# Mutational analysis of a minibinder against PTS sugar transporter subunit IIA

The target was PTS sugar transporter subunit IIA from Thermoanaerobaculum.

Target sequence: MRLDHLLLPEHVLLDIPARTREEVLYFVAQALERSGLVNSAEDLVDHLLEREKLGATVVGHEAAIPHCKLPSLKQVVVAFARTQEPVPFGPEPKDRARFFFFVLSPPDEPAAHLQVLAEIARLLRDRDVEAGLAKVKTPQELLVLLAKRDNA

Starting binder sequence: SDEATARMANLLLDEATTDQMYDILIEYLEERPRPSDLDVARKLLARVTDPSQRRRVETLIRKIENQ

Structure prediction before any mutation:
């Protein structure tokens, strides 16, 4: 399953003014609530924060992958956010992120959940993709960037 | 299926390049250890160098083997 096929342009939030972990989560949760993909932004933030308690989702590359299981979902939902400035997103000073890939999954879809995480990891290994995350100016440019293949 | 899940866990392990990605995979496997996860857990043990991560993966493997 391809990330650029799962990600809707209205769920690509560029240059949001979030300064804290909770603010990042709320900006994205509210966009998903407005689209009707989640019933309650507050409930989603609670699930994401409970998952973060088990271990930070910062992954290097100035990126984080906030993720959780959400019982109300029928399929995997993804969103992307870029903040204006790096945001603390883990227990150590170096645990800062500016690029956020949200992955929300039904509890009974573990293979699909892991597949999306693996796709994000693959994309972050690509230096052109990594550099492009800071440079894209529109949701459509982001989707083009994320459509990149290793042997294009 | 458990086998499809194990294949996707292996895919994630193959793409992971940071200790933080290893943590995400470790935490996923710890949530519900399955016999089908034994191979990926052993590969993960070979990849991690942090002593705390190594202990977590060793514990995970023993839990799987005792099922």
């Amino acid at each position: 399953m391809r990330l650029d096929h799962l990600l809707l342009p209205e769920h690509v939030l560029l240059d949001i003014p979030a300064r804290t972990r909770e603010e990042v989560l709320y900006f994205v949760a509210q966009a998903l609530e407005r689209s009707g993909l989640v019933n309650s932004a507050e409930d989603l933030v609670d699930h994401l924060l409970e998952r973060e308690k088990l271990g930070a989702t910062v992954v290097g590359h100035e990126a984080a992958i906030p993720h959780c299981k959400l019982p109300s979902l029928k399929q995997v939902v993804v969103a992307f956010a870029r903040t204006q400035e790096p945001v603390p997103f883990g227990p150590e000073p170096k645990d800062r992120a500016r690029f956020f890939f949200f992955v929300l999954s039904p509890p009974d879809e573990p293979a699909a959940h892991l597949q999306v995480l693996a796709e994000i990891a693959r994309l972050l290994r690509d230096r052109d993709v990594e550099a492009g995350l800071a440079k894209v100016k529109t949701p459509q440019e982001l989707l083009v960037l994320l459509a990149k293949r290793d042997n294009a | 299926s458990d086998e499809a899940t194990a294949r996707m866990a292996n895919l994630l392990l193959d793409e992971a390049t940071t200790d933080q990605m290893y943590d995400i995979l470790i935490e996923y496997l710890e949530e519900r250890p399955r016999p089908s996860d034994l191979d990926v857990a052993r590969k993960l043990l070979a990849r991690v160098t942090d002593p705390s991560q190594r202990r977590r993966v060793e514990t995970l493997i023993r839990k799987i083997e005792n099922q």

No experimental data stood behind the structures or binding outcomes described here; all were predictions.

## 1. T5V/E15Q

T5V/E15Q was predicted to destabilize the complex, so the starting design remained the current lead. On binder helix 1, valine kept the contact of T5 with target P110 and added A111. Q15 still lay against target A121 and R122, but a hydrogen bond replaced the salt bridge to R125. The lost charge pairing may have mattered in this background, although the mutations were not separated.

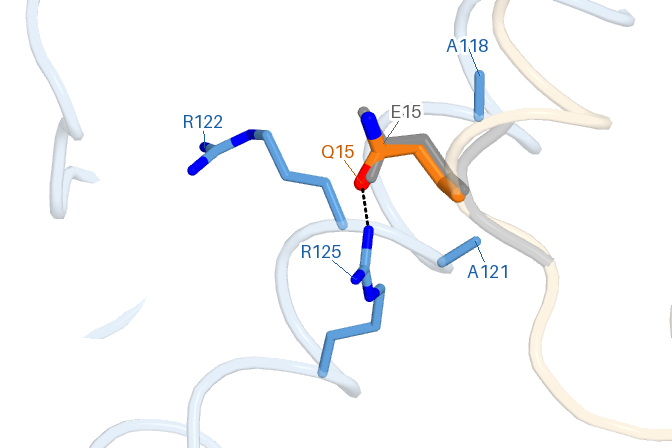
E15Q with target A118, A121, R122 and R125, showing the old side chain in gray, the new one in orange and target residues in blue. Only one of the repeated predictions is pictured each time, with dashes for its possible hydrogen bonds; a bond that most other predictions lack is treated as absent in the text.

## 2. M21Y/E31Y

For M21Y/E31Y, the predicted change in binding was a large decrease, and both mutations were discarded. On binder helix 2, M21 had rested on the hydrophobic target residues V59 and I65, while E31 paired with target K69. The binder now adopted a different pose, with Y21 on target P110 and A111 and Y31 on target R122. Neither tyrosine inherited its predecessor's partners.

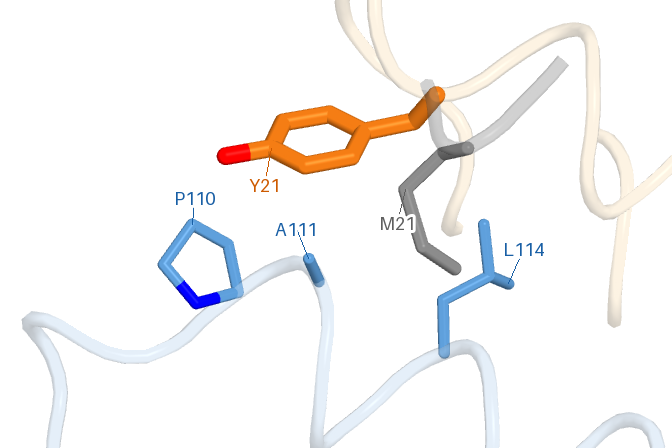
M21Y with target P110, A111 and L114, the old binder superimposed on the new pose.

## 3. T17V/Q20V

The binder bearing T17V/Q20V underperformed the current lead in the predictions and was set aside. Binder T17, in a loop, had touched target R125, and Q20, on helix 2, had lain against target V58 and V59. The pose changed, and neither valine found a lasting partner, so the added hydrophobicity brought no steady packing at either position.

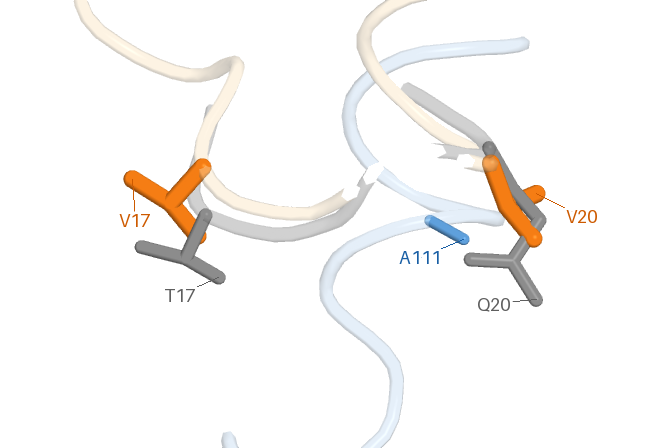
Q20V and T17V with target A111, the old binder superimposed on the new pose.

## 4. A4E/E27D

Engineered into the current lead, A4E/E27D tightened predicted binding, and both mutations were carried forward. Binder A4 had only grazed target A111, whereas the longer glutamate settled against it. On helix 2, D27 preserved the salt bridge to target R51 with a shorter side chain, while binder Y28 lost contact with target H113. Fuller packing at A111 may have contributed, but neither mutation could be credited alone.

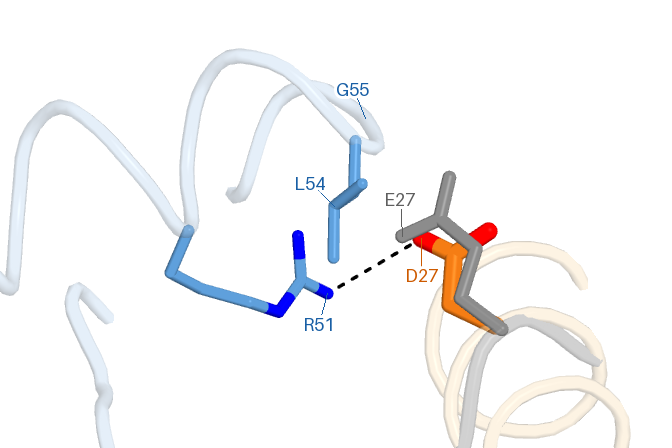
E27D with target R51, L54 and G55.

## 5. M8Q/L11I/Q20R/Y28V

M8Q/L11I/Q20R/Y28V left the modelled stability of the complex about unchanged and was not retained. Binder Q8 occupied methionine's place against target A111, L114 and Q115, and I11 still met target A118. R20 kept the contacts with target V58 and V59, adding a hydrogen bond to the V58 backbone and a salt bridge to D95. The smaller V28 held target L114 but lost P110. Gains and losses may have offset each other.

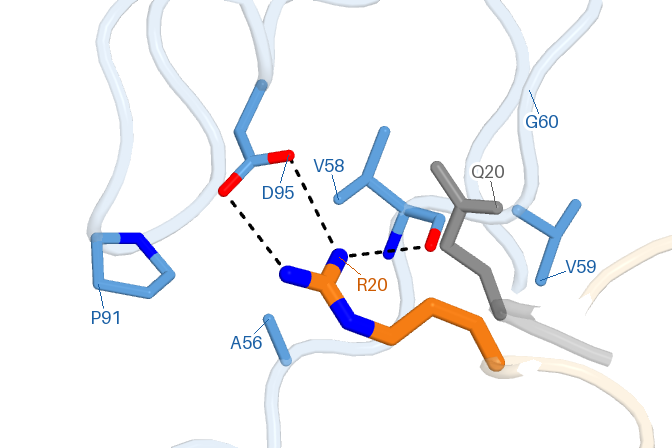
Q20R with target A56, V58, V59, G60, P91 and D95.

## 6. E15D/R34Y

With E15D/R34Y, predicted binding decreased sharply, and the current lead stood. Binder D15 retained glutamate's contacts with target A121 and R122 and its salt bridge to R125. Loop residue R34 had only brushed target P110, and tyrosine made no persistent contact. Binder L11 also came away from target A118, but these modest changes did not explain so large a loss.

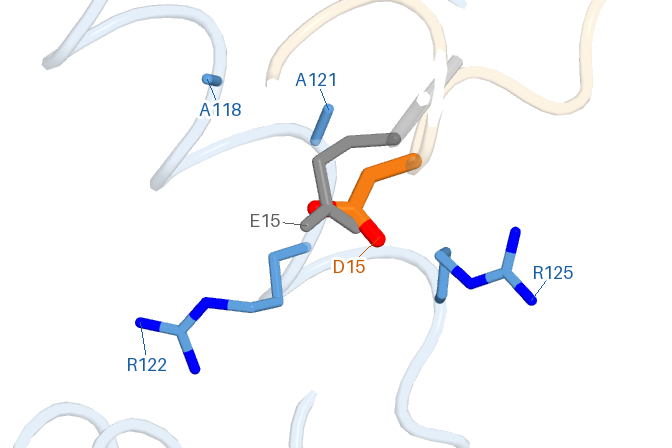
E15D with target A118, A121, R122 and R125.

## 7. E15R/Q20I/D27M/Y28F

The design bearing E15R/Q20I/D27M/Y28F was predicted to perform like the current lead, which was kept. In a shifted pose, binder position 15 disengaged, and I20 met target H61, A121 and L124 instead of V58 and V59. M27 exchanged the salt bridge to target R51 for a backbone hydrogen bond and lay against T57, V59 and H67. F28 added target H113 and L117.

Binder L12, T18 and M21 also gained contacts, while E4, T5 and L11 lost theirs. New packing apparently compensated for the missing salt bridges.

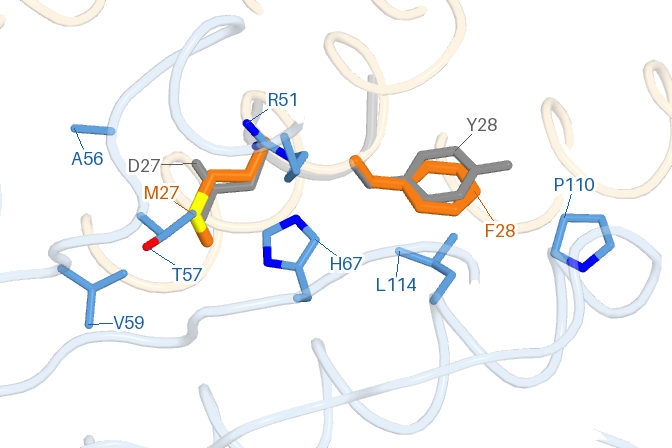
D27M and Y28F with target R51, A56, T57, V59, H67, P110 and L114, the old binder superimposed on the new pose.

## 8. M8F/Y28R

Introduced into the current lead, M8F/Y28R greatly loosened predicted binding and was rejected. The binder docked differently: position 8 left target A111, L114 and Q115 for V59, A121 and L124. Y28 had covered target P110 and L114, whereas R28 merely skimmed A118 and E119. A rigid ring may have fitted poorly where flexible methionine and glutamine had sat, or a positive charge may have been unwelcome at position 28.

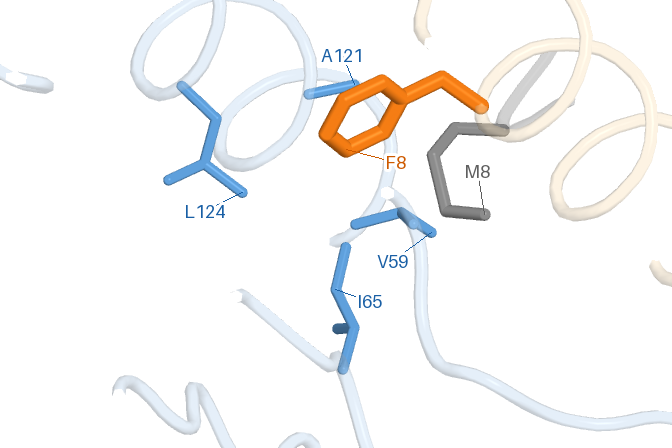
M8F with target V59, I65, A121 and L124, the old binder superimposed on the new pose.

## 9. L11R/R34H

For L11R/R34H, essentially no change in binding was computed, and neither mutation was kept. Binder L11 had rested on target A118, while arginine made only glancing contact with Q115 and A118. H34 lost the marginal contact with target P110. This suggested that neither original side chain contributed much.

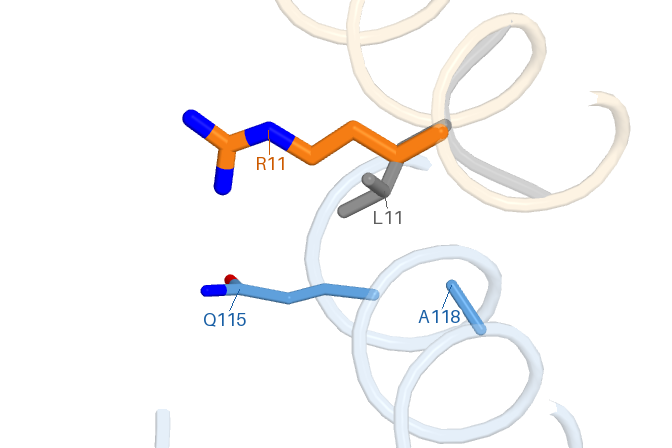
L11R with target Q115 and A118.

## 10. L11F/Y28W

The binder bearing L11F/Y28W fell far short of the current lead in predicted binding and was dropped. In a different pose, binder position 11 moved from target A118 to T57, V59, I65, H67 and L117. Position 28 left target P110 and L114 for A118, A121 and R125, hydrogen bonding to the A118 backbone. Both rings found partners, but one or both may have been too bulky for the original arrangement.

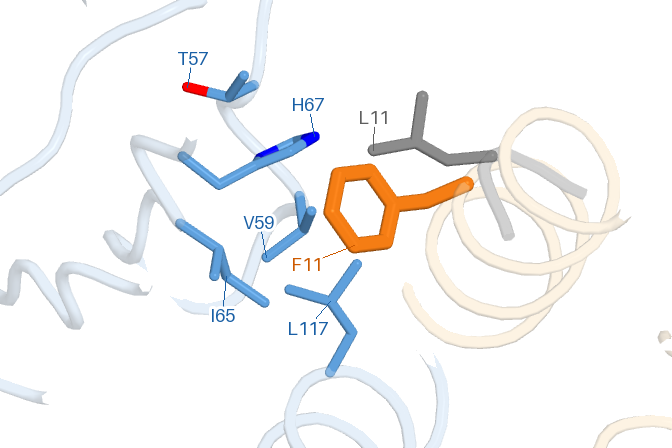
L11F with target T57, V59, I65, H67 and L117, the old binder superimposed on the new pose.

## 11. E4R/R34E

Built into the current lead, E4R/R34E preserved predicted binding but was not adopted. Binder E4 had lain on target A111. In a new pose, R4 lay along target V59, G60, H61 and L124, hydrogen bonded to H61 and the L124 backbone, and formed a salt bridge with E130. Binder position 34, previously marginal, had no steady partner. Richer contacts at one residue thus brought no overall advantage.

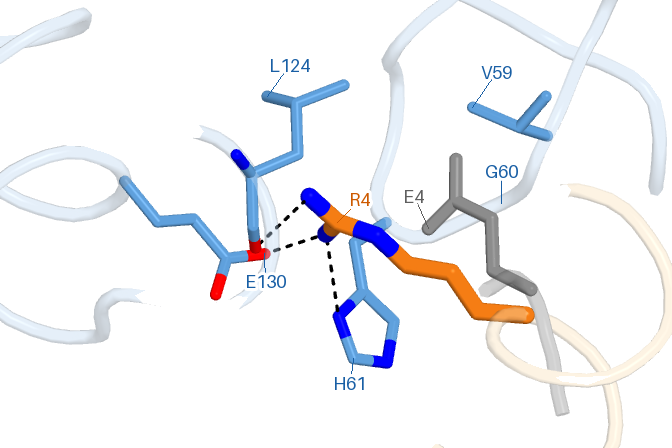
E4R with target V59, G60, H61, L124 and E130, the old binder superimposed on the new pose.

## 12. L12F/Y28E

L12F/Y28E was predicted to stabilize the complex and joined A4E/E27D in the current lead. Binder F12 kept leucine's contacts with target L117 and A118 and extended to A121. E28 gave up target P110 but stayed against L114, gaining a salt bridge to K69 and a hydrogen bond to H113. Binder M21 lost target I65.

Broader coverage of the nonpolar helix surface and a carboxylate matched to nearby polar side chains were both plausible contributors, and their effects could not be separated.

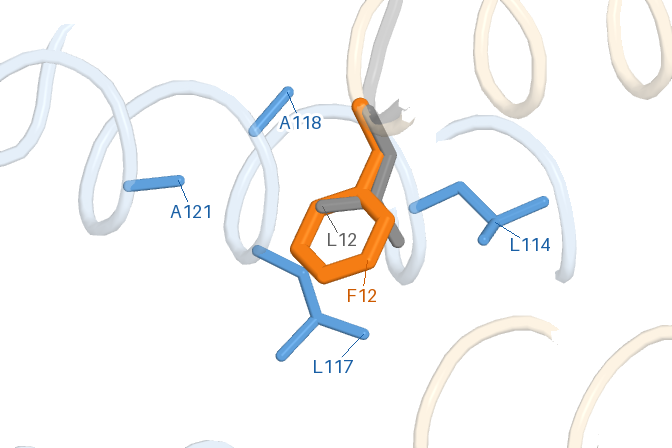
L12F with target L114, L117, A118 and A121.

## 13. F12A/E15I

For F12A/E15I, the computed change in binding was a steep decrease, leaving the current lead in place. No reliable pose emerged, so the new contacts were unknown. Alanine removed the ring that had covered target L117, A118 and A121, and isoleucine could not pair with target R125. Together, these losses may have undermined the hold of binder helix 1.

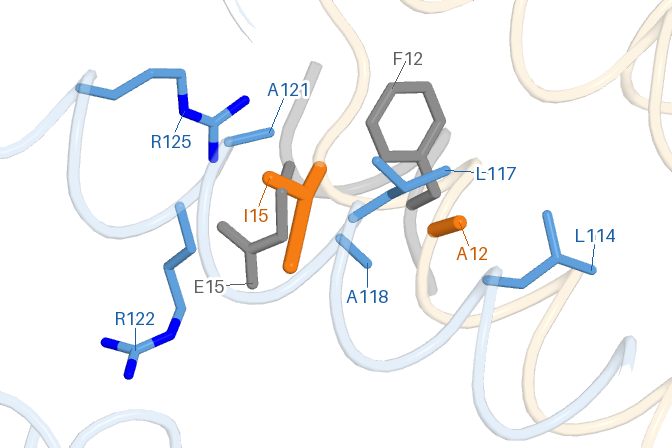
E15I and F12A with target L114, L117, A118, A121, R122 and R125.

## 14. E4L/E31L

The design bearing E4L/E31L roughly matched the current lead in the predictions and was not carried forward. Binder L4 sat on target A111 as glutamate had, suggesting that this contact needed no charge. L31 lost the salt bridge to target K69 and found no replacement, a loss perhaps tolerated because binder E28 also paired with that lysine.

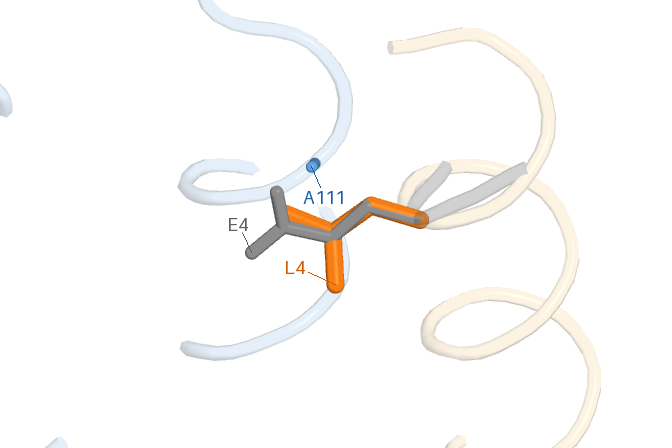
E4L with target A111.

## 15. F12Y/E15R/Q20N/D27Y

Engineered into the current lead, F12Y/E15R/Q20N/D27Y maintained predicted binding, and the lead was unchanged. Binder Y12 held target L117 and A118 but not A121. R15 lost the salt bridge to target R125 and hydrogen bonded to the A118 backbone, close to the like charge of R122. N20 left target V59 but bonded to the V58 backbone. Y27 lay against target R51 and L54 without a salt bridge, and binder E28 gained packing against target H113. The new contacts may have balanced the poorer electrostatics.

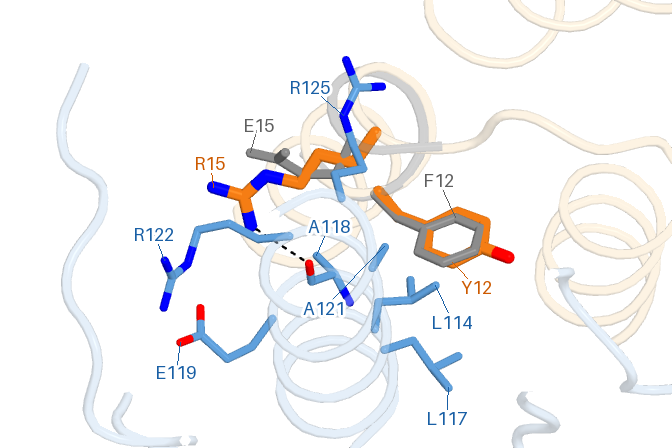
E15R and F12Y with target L114, L117, A118, E119, A121, R122 and R125.

## 16. E15Q/M21Y/D23R/D27I

E15Q/M21Y/D23R/D27I stabilized the modelled complex, and this design became the current lead. Binder D23 had made no steady contact, whereas arginine reached target G55 and A56 and hydrogen bonded to the backbone of A56 and V58. I27 traded the salt bridge to target R51 for packing across R51, L54 and G55. Q15 hydrogen bonded to target R125 in place of a salt bridge, and Y21 kept methionine's contacts with target V59 and A121. Elsewhere, binder E28 gained target L117, while F12 lost target A121 and Q20 lost target V58.

Engagement of the target loop offered a plausible, though not isolated, explanation, since arginine's long side chain can donate hydrogen bonds to exposed carbonyls. E15Q and M21Y had each appeared in an unfavorable pair earlier, so those results had not ruled them out.

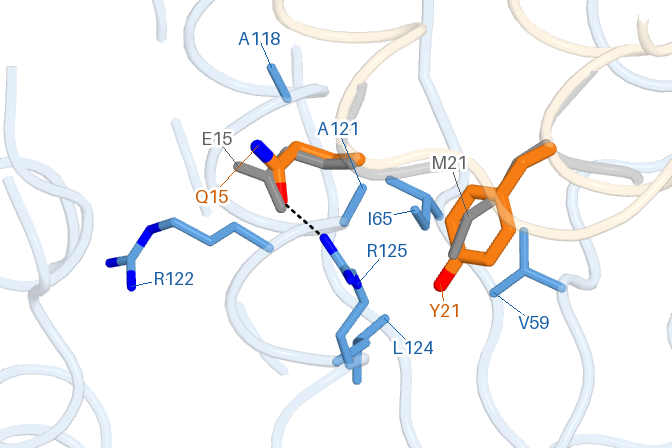
E15Q and M21Y with target V59, I65, A118, A121, R122, L124 and R125.

## 17. F12Y/R23L/E28D/E31P

With F12Y/R23L/E28D/E31P, predicted binding decreased greatly, and the design was discarded. The binder could not be placed with confidence, leaving the cause uncertain. Leucine could not reproduce the hydrogen bonds from R23 to the target loop, and the shorter D28 may have struggled to reach target H67, K69 and H113. Proline removed the salt bridge from E31 to target K69 and may have distorted binder helix 2. F12Y had been tolerated in design 15.

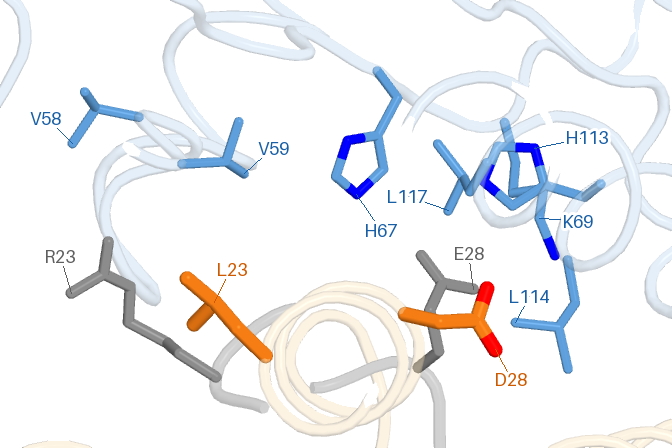
E28D and R23L with target V58, V59, H67, K69, H113, L114 and L117.

## 18. T5V/Q20G

The binder bearing T5V/Q20G was predicted to perform like the current lead and did not replace it. V5 again added target A111 to its contact with P110. Q20 had touched target V59 and bonded to the G60 backbone, whereas glycine scarcely reached the loop. Binder T18 gained packing against target V59 and a hydrogen bond to its backbone, possibly compensating, while binder E28 lost target L117.

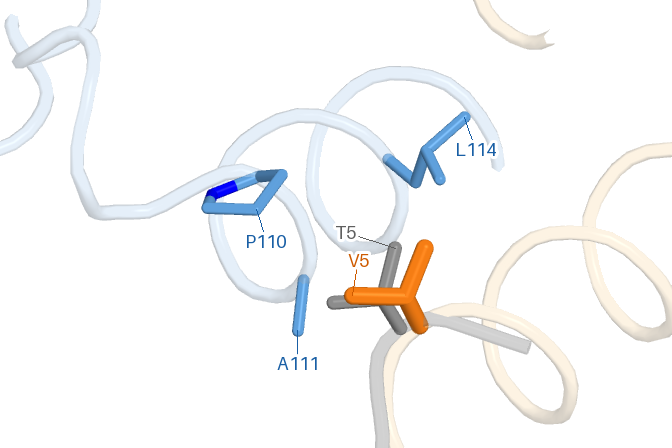
T5V with target P110, A111 and L114.

## The final design and the target's preferences

Design 16 was the best overall, with far stronger predicted binding than the start. It carried A4E/L12F/E15Q/M21Y/D23R/E27I/Y28E.

Final binder sequence: SDEETARMANLFLDQATTDQYYRILIIELEERPRPSDLDVARKLLARVTDPSQRRRVETLIRKIENQ

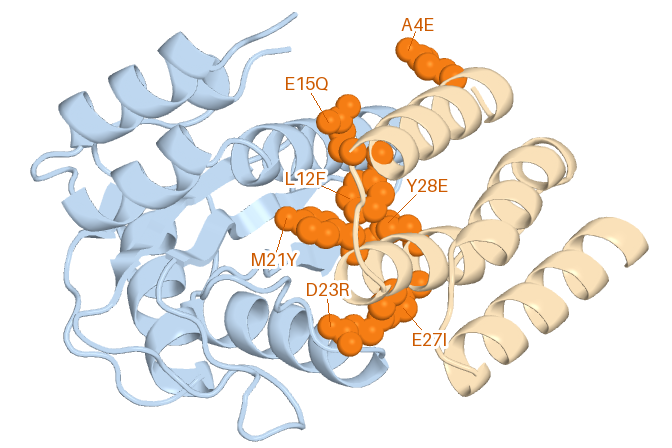
The final complex, with the target in pale blue, the binder in pale orange and side chains that differ from the start as orange spheres.

Along the target surface from P110 to R125, the predictions favored a flexible side chain at binder position 8 and a large hydrophobic one at 12. Glutamine at 15 and glutamate or leucine at 4 suited the edges. On helix 2, they favored glutamate at 28 for target H67, K69 and H113, and arginine at 23 for the target backbone at A56 and V58. Methionine or tyrosine at 21 covered target V59, I24 rested on target H67, and position 27 could meet target R51 through either charge or nonpolar packing. Binder positions 5, 20 and 31 tolerated some variation.

The predictions disfavored designs containing phenylalanine at 8 or 11, alanine at 12 with isoleucine at 15, or arginine or tryptophan at 28. They also disfavored E15D/R34Y and the combination of R23L, E28D and E31P. Because mutations always came in groups, these preferences remained inferences. Most large losses accompanied a changed or unresolved pose, whereas the predicted gains extended the existing interface.